Methionine gives this site its character. Five of them line the patch where the binder sits, long, flexible and greasy, with a phenylalanine pair, a proline and a few isoleucines close by. Around that soft floor runs a charged rim: aspartates and glutamates on one side, an arginine and a lysine on the other. The target is a cytoplasmic protein from Desulfobacteraceae, and the stretch used here may be only one domain of it. The binder is a 64-residue minibinder that meets the site with two helices, the second doing most of the work. Every structure and every outcome below came out of a computer; nothing was tested at the bench.

Target sequence: MQRTKTITIGERDITIKELSVAQIRDMMDEMEKEKITTIDLLFPDSLPPVAIAGSTGISVKKLEEDFSPSELKQVIDGVENLNPFFANMMSRMAKIGEAVLKEKASTPPAVN

Starting binder: GKEERIRELEAAIIRFAAGIVTRKAALATGKLSPGDALQTAIEIRQLMQSQWKDFWDLDLVEAS

The predicted pose of the binder on its target:
Amino acid sequence: MQRTKTITIGERDITIKELSVAQIRDMMDEMEKEKITTIDLLFPDSLPPVAIAGSTGISVKKLEEDFSPSELKQVIDGVENLNPFFANMMSRMAKIGEAVLKEKASTPPAVN
Amino acid sequence: GKEERIRELEAAIIRFAAGIVTRKAALATGKLSPGDALQTAIEIRQLMQSQWKDFWDLDLVEAS
């Protein structure tokens, strides 16, 4: 069952829903083909805008038009809190990036 | 087989990570023009999204 949470930003109530498995699957199939948005550049370490839109029911265009960056940050945080698998995925990506960075900076892979 | 698919996805994930690290290092030099810095940031995010999809596929394969 999808969990929901309502947050208030200014005078606006936004209902945030946990994404279904089907929604996540569809987004993953689409995500590689999507153009990078301003939201992506403002929040490079957060979940993709299509996930925010799917969770809030607010289109990416409306997310860009109707919210300041600080307001959008609150929306994104709410979506991530309700969808913890996204946060887990981003943590895994960061860990691998650190490992790759250490390999490039420290030592050729001469020792296993 | 399932194990070969896992290895292919893990290899892709590492390749994307290397691309991300390299581009972040280029940004950190402070030597890129504003246009090149913007394009590099775009490329970093594109690589992250591809890596994220590969992580998703990996989790599905491992769970099957």

In the starting design, the binder's Trp52 sat among the target's Met28, Met31, Phe86, Met89 and Met93, while its Trp56 covered Ile24, Arg25, Met28 and Phe85. Arg45 paired with the target's Asp40, and Asp59 with its Arg92. Each variant was built from the best design so far and replaced it only if it was predicted to do better.

The first swap was glutamine 49 to leucine, in the middle of helix 2. Gln49 lay against the target's Met31 and hydrogen-bonded to Asp40. Predicted affinity was about the same, so the starting design stayed in place. Leu49 kept the Met31 contact but lost the hydrogen bond. A greasier fit to methionine may have offset the lost polar contact.

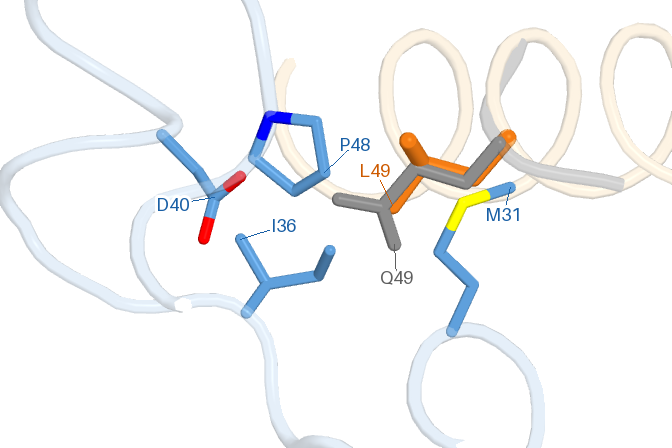
The binder's glutamine 49 to leucine, with the old side chain in gray, the new one in orange and the target's Met31, Ile36, Asp40 and Pro48 in blue. Each close-up shows one of several predicted models, with close polar atoms joined by dashes; the text follows the consensus of the predictions, so the two can differ.

Next came methionine 48 to arginine, one position earlier on helix 2, where Met48 touched the target's Met93. This variant was level with the best design so far in silico, and was not carried forward. Arg48 still reached Met93 and added a salt bridge with the target's Asp45. The new charge pairing probably made up for the loss of a greasy side chain, without adding more.

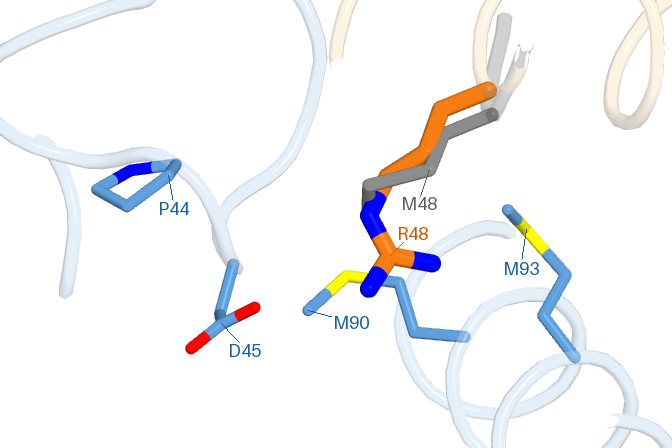
The binder's methionine 48 to arginine, near the target's Pro44, Asp45, Met90 and Met93.

Position 49 came up again, this time as glutamine 49 to arginine. The starting point was the same: contact with the target's Met31 and a hydrogen bond to Asp40. The variant was a better predicted binder and became the best design so far. Arg49 held on to Met31, reached Ile36, formed a salt bridge with Asp40 and hydrogen-bonded to the backbone of Glu34 and Lys35. A positive charge facing an aspartate is the likeliest reason, and as the only swap, it earns the credit.

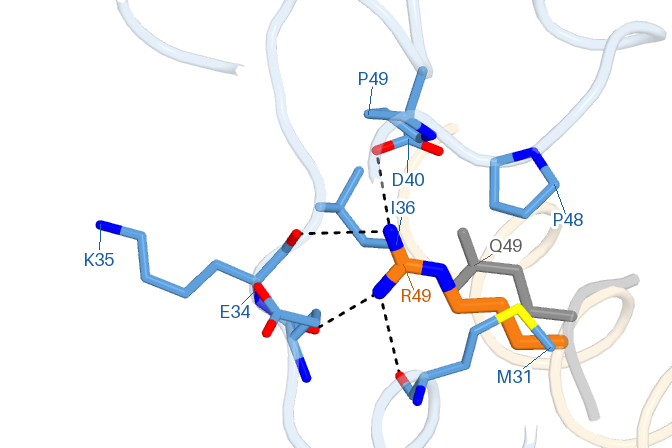
The binder's glutamine 49 to arginine, with the target's Met31, Glu34, Lys35, Ile36, Asp40, Pro48 and Pro49.

Two neighbors on helix 1 changed together: isoleucine 13 to alanine and isoleucine 14 to arginine. Ile13 made light contact with the target's Ile96, and Ile14 had no steady contact with the target. Predicted affinity was far lower, and the Arg49 design stayed on top. Arg14 actually gained ground, touching Ile96 and Val100 and pairing with Glu103, so the contacts do not explain the drop. The loss of two greasy side chains may have mattered more than the new salt bridge.

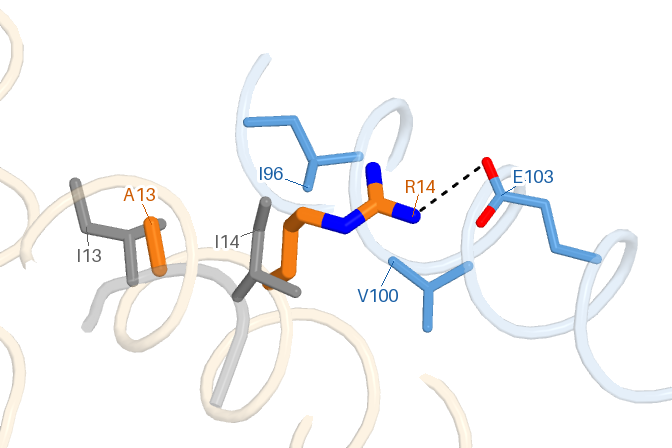
The binder's isoleucine 13 to alanine and isoleucine 14 to arginine, beside the target's Ile96, Val100 and Glu103.

A four-part variant followed: isoleucine 13 to phenylalanine and threonine 22 to lysine on helix 1, with glutamine 46 to lysine and aspartate 59 to asparagine on helix 2. Ile13 and Thr22 only grazed the target's Ile96 and Lys104. Gln46 rested on Ile36, and Asp59 held a salt bridge with Arg92. The variant was a much poorer predicted binder and was dropped. The model could not place it reliably, so there are no new contacts to read. Asparagine has no charge to pair with Arg92, which may have contributed, but the four swaps cannot be separated.

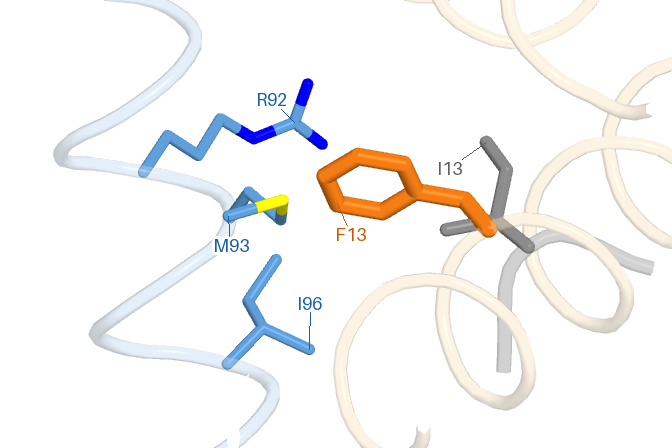
The binder's isoleucine 13 to phenylalanine, with the target's Arg92, Met93 and Ile96.

Phenylalanine 55 to glutamine was tried alone, toward the end of helix 2. Phe55 touched the target's Met89, Arg92, Met93 and Ile96. Predicted affinity barely moved, and the best design so far was kept. Gln55 retained only Met89. Losing three contacts at no clear cost suggests that the aromatic ring was contributing little here.

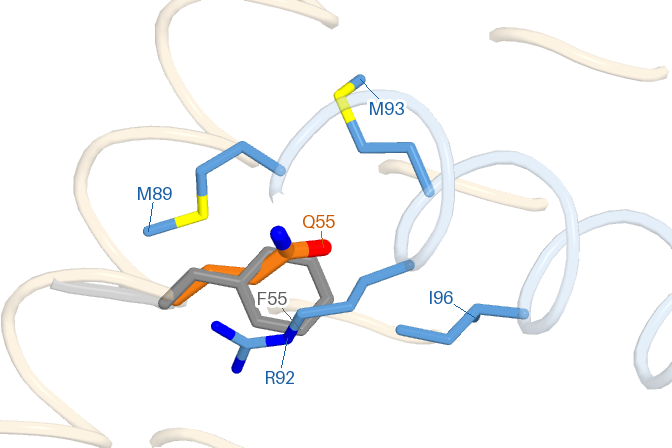
The binder's phenylalanine 55 to glutamine, with the target's Met89, Arg92, Met93 and Ile96.

The next pair sat at the center of helix 2: tryptophan 52 to methionine and lysine 53 to arginine. Trp52 was surrounded by the target's Met31, Leu47, Pro48, Phe86, Met89, Met90 and Met93, while Lys53 lay on Met28. This variant outperformed the best design so far in silico and took its place. Met52 let go of Leu47 and Met90 but picked up Met28, and Arg53 formed salt bridges with Asp29 and Glu32. A flexible side chain among flexible methionines, a positive charge near two acids, or both could be behind the gain.

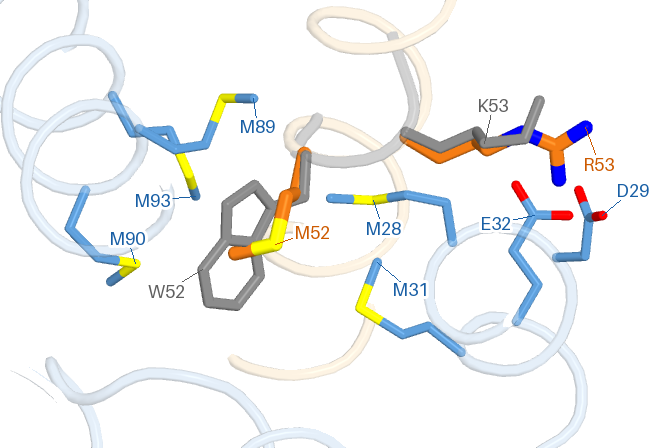
The binder's tryptophan 52 to methionine and lysine 53 to arginine, around the target's Met28, Asp29, Met31, Glu32, Met89, Met90 and Met93.

Glutamine 51 to arginine was another single swap on helix 2, at a residue resting on the target's Met93. It underperformed badly in silico, and the best design so far held. The model found no dependable placement for the variant. A full charge probably suits this greasy spot poorly.

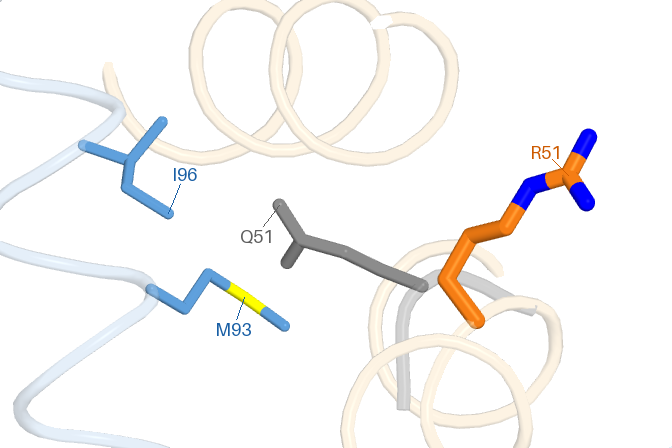
The binder's glutamine 51 to arginine, with the target's Met93 and Ile96.

Then came alanine 41 to lysine, at the start of helix 2, together with phenylalanine 55 to leucine. The binder's Ala41 just brushed the target's Leu41, and Phe55 lay against Met89, Arg92 and Met93. The pair was a better predicted binder and was carried forward. Lys41 touched no more than alanine had, while Leu55 gave up Arg92, kept both methionines and reached Ile96. A compact greasy side chain may fit those neighbors better than a ring, though lysine 41 could also have helped.

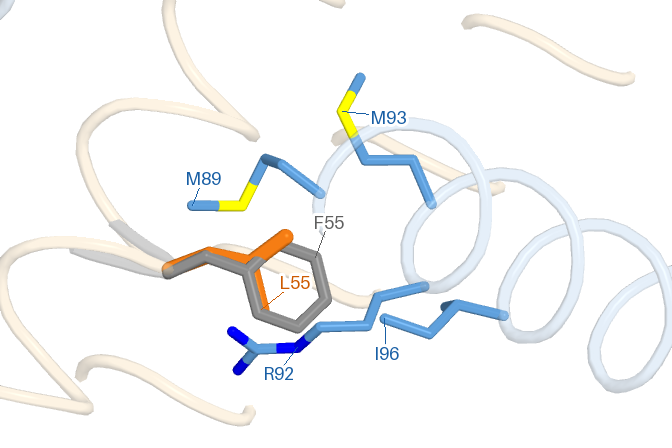
The binder's phenylalanine 55 to leucine, with the target's Met89, Arg92, Met93 and Ile96.

Arginine 45 to tyrosine changed a well-connected residue of helix 2. Arg45 touched the target's Ile36, Asp40 and Pro44, made a salt bridge with Asp40, and hydrogen-bonded to the backbone of Pro44 and Ser46. Predicted affinity fell a long way, leaving the best design so far unchanged. Tyr45 kept all three neighbors, added Leu41 and hydrogen-bonded to the backbone of Asp40. The contacts do not fully account for the size of the fall; a bulky aromatic ring may simply be a poor fit here.

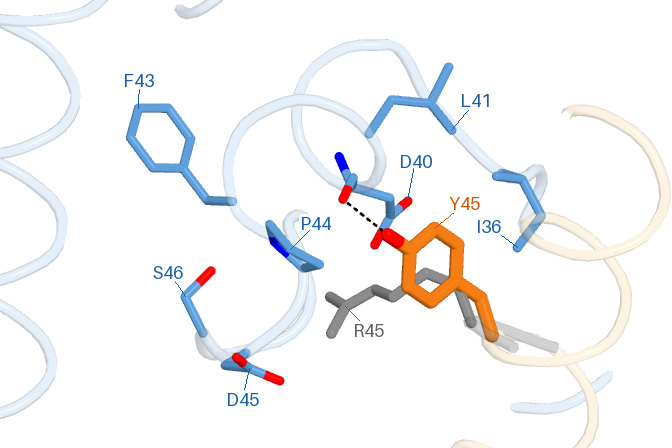
The binder's arginine 45 to tyrosine, with the target's Ile36, Asp40, Leu41, Phe43, Pro44, Asp45 and Ser46.

Methionine 48 to arginine returned, now in the improved background, with Met48 again on the target's Met93. Once more the prediction showed no real difference, and methionine stayed. Arg48 kept Met93, touched Asp45 and hydrogen-bonded to the backbone of Pro44 and Asp45. As before, new polar contacts seem to have balanced the loss of a greasy side chain.

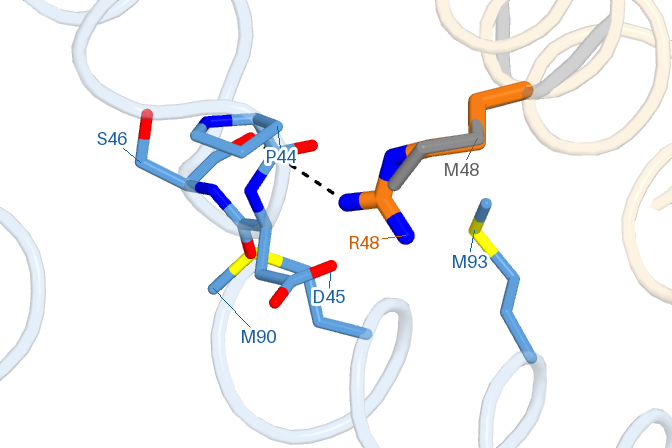
The binder's methionine 48 to arginine in the later background, with the target's Pro44, Asp45, Ser46, Met90 and Met93.

Four swaps arrived together: lysine 24 to proline on helix 1, with arginine 45 to methionine, methionine 52 to phenylalanine and arginine 53 to asparagine on helix 2. Lys24 was lightly in touch with the target's Asp45, and Arg45 was bonded to Asp40 and nearby backbone. Met52 sat in the methionine cluster, and Arg53 touched Met28 and Glu32 and paired with Asp29. The variant was a far poorer predicted binder and was set aside. It had no reliable modeled placement. Proline tends to disrupt helices, which is one plausible cause among four.

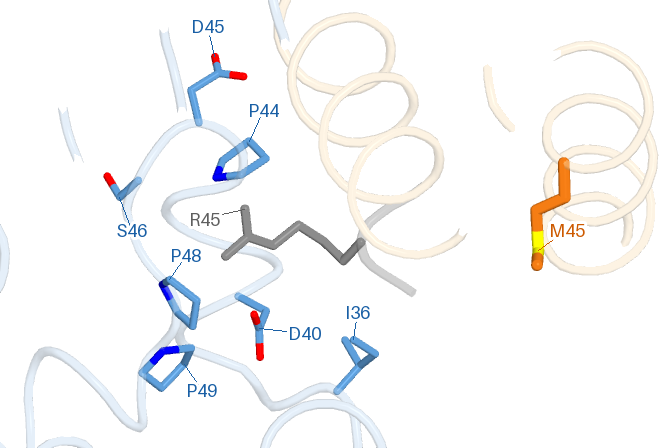
The binder's arginine 45 to methionine, with the variant laid onto the earlier design's pose and the target's Ile36, Asp40, Pro44, Asp45, Ser46, Pro48 and Pro49 shown.

Arginine 49 to tyrosine was paired with tryptophan 56 to methionine, both on helix 2. Arg49 touched the target's Met31 and Ile36, bridged to Asp40 and hydrogen-bonded to the backbone of Met31 and Glu34. Trp56 covered Ile24, Arg25, Met28 and Phe85. In silico, this variant fell far short of the best design so far, which remained. Tyr49 gained Pro48 and hydrogen-bonded to Asp40, but had no charge to pair with it. Met56 touched the same four residues as tryptophan. The lost charge pairing is a reasonable suspect, although the smaller side chain at 56 may share the blame.

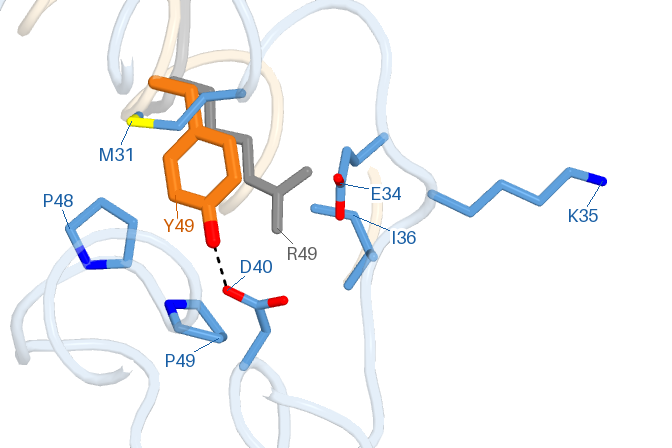
The binder's arginine 49 to tyrosine, with the target's Met31, Glu34, Lys35, Ile36, Asp40, Pro48 and Pro49.

The next variant joined isoleucine 14 to valine, on helix 1, with leucine 55 to arginine, on helix 2. Ile14 lightly touched the target's Val100; Leu55 lay on Met89, Met93 and Ile96. Predicted affinity was much lower, so neither swap was kept. Val14 behaved much like isoleucine. Arg55 kept Met89 but ended up close to the target's Arg92, and two positive charges repel, which probably hurt.

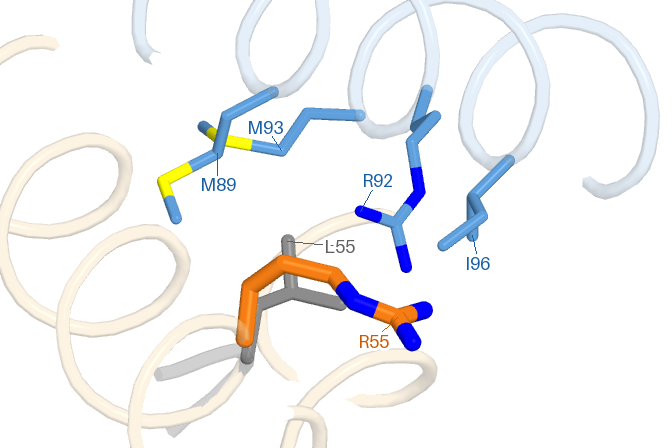
The binder's leucine 55 to arginine, with the target's Met89, Arg92, Met93 and Ile96.

Another group of four combined alanine 18 to aspartate on helix 1 with arginine 45 to alanine, glutamine 51 to methionine and arginine 53 to lysine on helix 2. Ala18 grazed the target's Val100, and Gln51 rested on Met93. Arg45 still had its salt bridge to Asp40 and its backbone hydrogen bonds, and Arg53 its links to Met28, Asp29 and Glu32. The group was a better predicted binder and became the best design so far. Asp18 formed a salt bridge with Lys104, and Met51 touched both Met93 and Ile96. Ala45 kept only Ile36, and Lys53 only Met28. The new charge pair and the greasier residue 51 may have outweighed those losses, but no single swap can be credited.

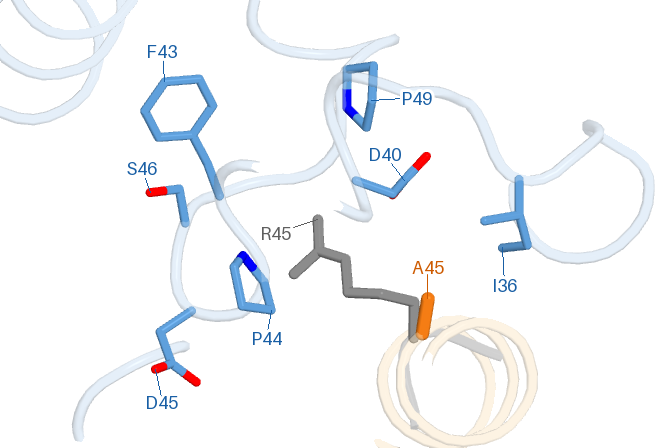
The binder's arginine 45 to alanine, with the target's Ile36, Asp40, Phe43, Pro44, Asp45, Ser46 and Pro49.

Helix 2 then took alanine 45 to isoleucine, methionine 51 to isoleucine, methionine 52 to lysine and lysine 53 to valine at once. Ala45 touched the target's Ile36, Met51 touched Met93 and Ile96, Met52 filled the methionine cluster, and Lys53 lay on Met28. This was a far poorer predicted binder, and it was not kept. The model gave no trustworthy placement. A charged lysine in place of Met52, amid greasy neighbors, is a likely contributor.

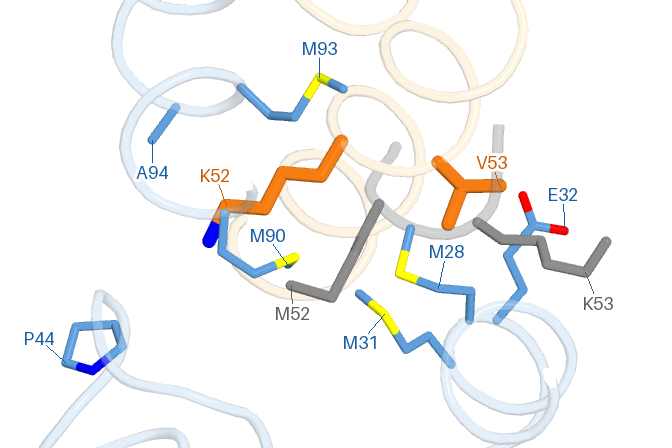
The binder's methionine 52 to lysine and lysine 53 to valine, with the target's Met28, Met31, Glu32, Pro44, Met90, Met93 and Ala94.

Isoleucine 42 to tryptophan, alanine 45 to tyrosine, serine 50 to lysine and methionine 52 to isoleucine also came as a set on helix 2. Ile42 and Ala45 both lay on the target's Ile36, Ser50 hydrogen-bonded to Glu32, and Met52 held the cluster. Predicted affinity dropped sharply, and the best design so far stood. Again the modeled placement was unreliable. Two much larger aromatic side chains near Ile36 may have been too bulky, though the other swaps could matter as much.

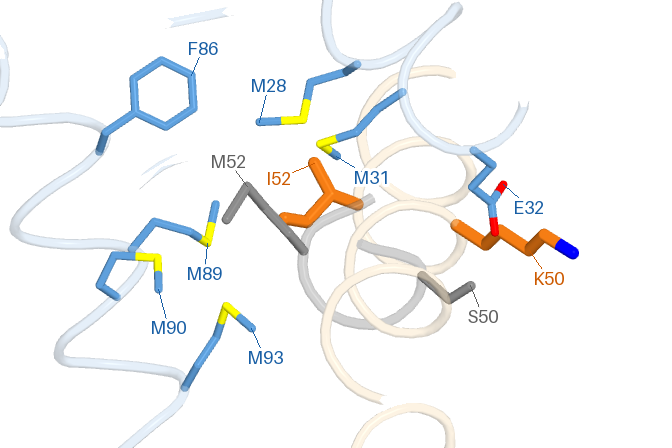
The binder's serine 50 to lysine and methionine 52 to isoleucine, with the variant laid onto the earlier design's pose and the target's Met28, Met31, Glu32, Phe86, Met89, Met90 and Met93 shown.

Last came lysine 53 to glutamine with leucine 55 to histidine. Lys53 lay on the target's Met28, and Leu55 on Met89 and Ile96. The pair was a much poorer predicted binder, so the best design so far was never displaced. Gln53 moved to Glu32, and His55 touched Met89 and Met93 but lost Ile96. Glutamine lacks lysine's positive charge and histidine is more polar than leucine; either change could have hurt.

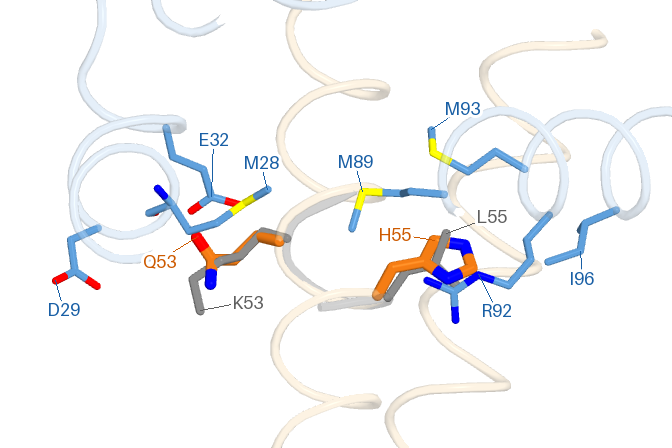
The binder's lysine 53 to glutamine and leucine 55 to histidine, with the target's Met28, Asp29, Glu32, Met89, Arg92, Met93 and Ile96.

The overall best was therefore the design that brought in Asp18, Ala45, Met51 and Lys53, on top of the earlier Arg49, Met52, Lys41 and Leu55. It was a far better predicted binder than the starting design.

Final binder: GKEERIRELEAAIIRFADGIVTRKAALATGKLSPGDALQTKIEIAQLMRSMMKDLWDLDLVEAS

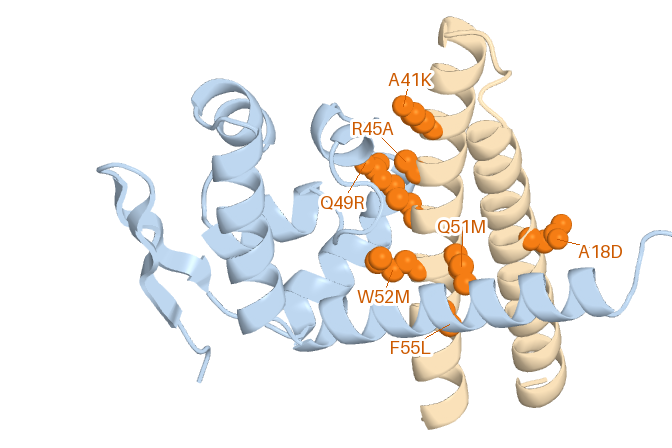
The whole final complex, with the target in pale blue, the binder in pale orange and the side chains that differ from the start as orange spheres.

What the predictions favor is a binder with a greasy, flexible center and well-placed charges around it. Helix 2 carries most of the interface. Position 52 belongs in the methionine cluster, where methionine was part of a gain, while phenylalanine, lysine and isoleucine appeared only in failed groups. Position 51 wants an uncharged side chain: arginine failed there on its own, and methionine was part of a gain. Leucine is the favored choice at 55, where arginine and histidine each appeared in a failed pair, yet glutamine matched phenylalanine. Tryptophan at 56 is worth keeping, though its one replacement was never tested alone.

The clearest charge lesson is arginine at 49, facing the target's Asp40, because that swap improved the prediction by itself. Position 53 did well with either lysine or arginine, near Asp29 and Glu32. Aspartates at 18 and 59 pair with the target's Lys104 and Arg92, and Lys24 pairs with Asp45, but none of these was isolated. Position 48 accepted methionine or arginine equally.

Near the target's Ile36, position 45 worked as arginine or as small alanine, whereas tyrosine failed even alone. On helix 1, greasy residues at 13 and 14 look worth leaving in place. The things to avoid are a charge pushed into the methionine floor, a positive charge beside the target's Arg92, and a bulky ring at 45.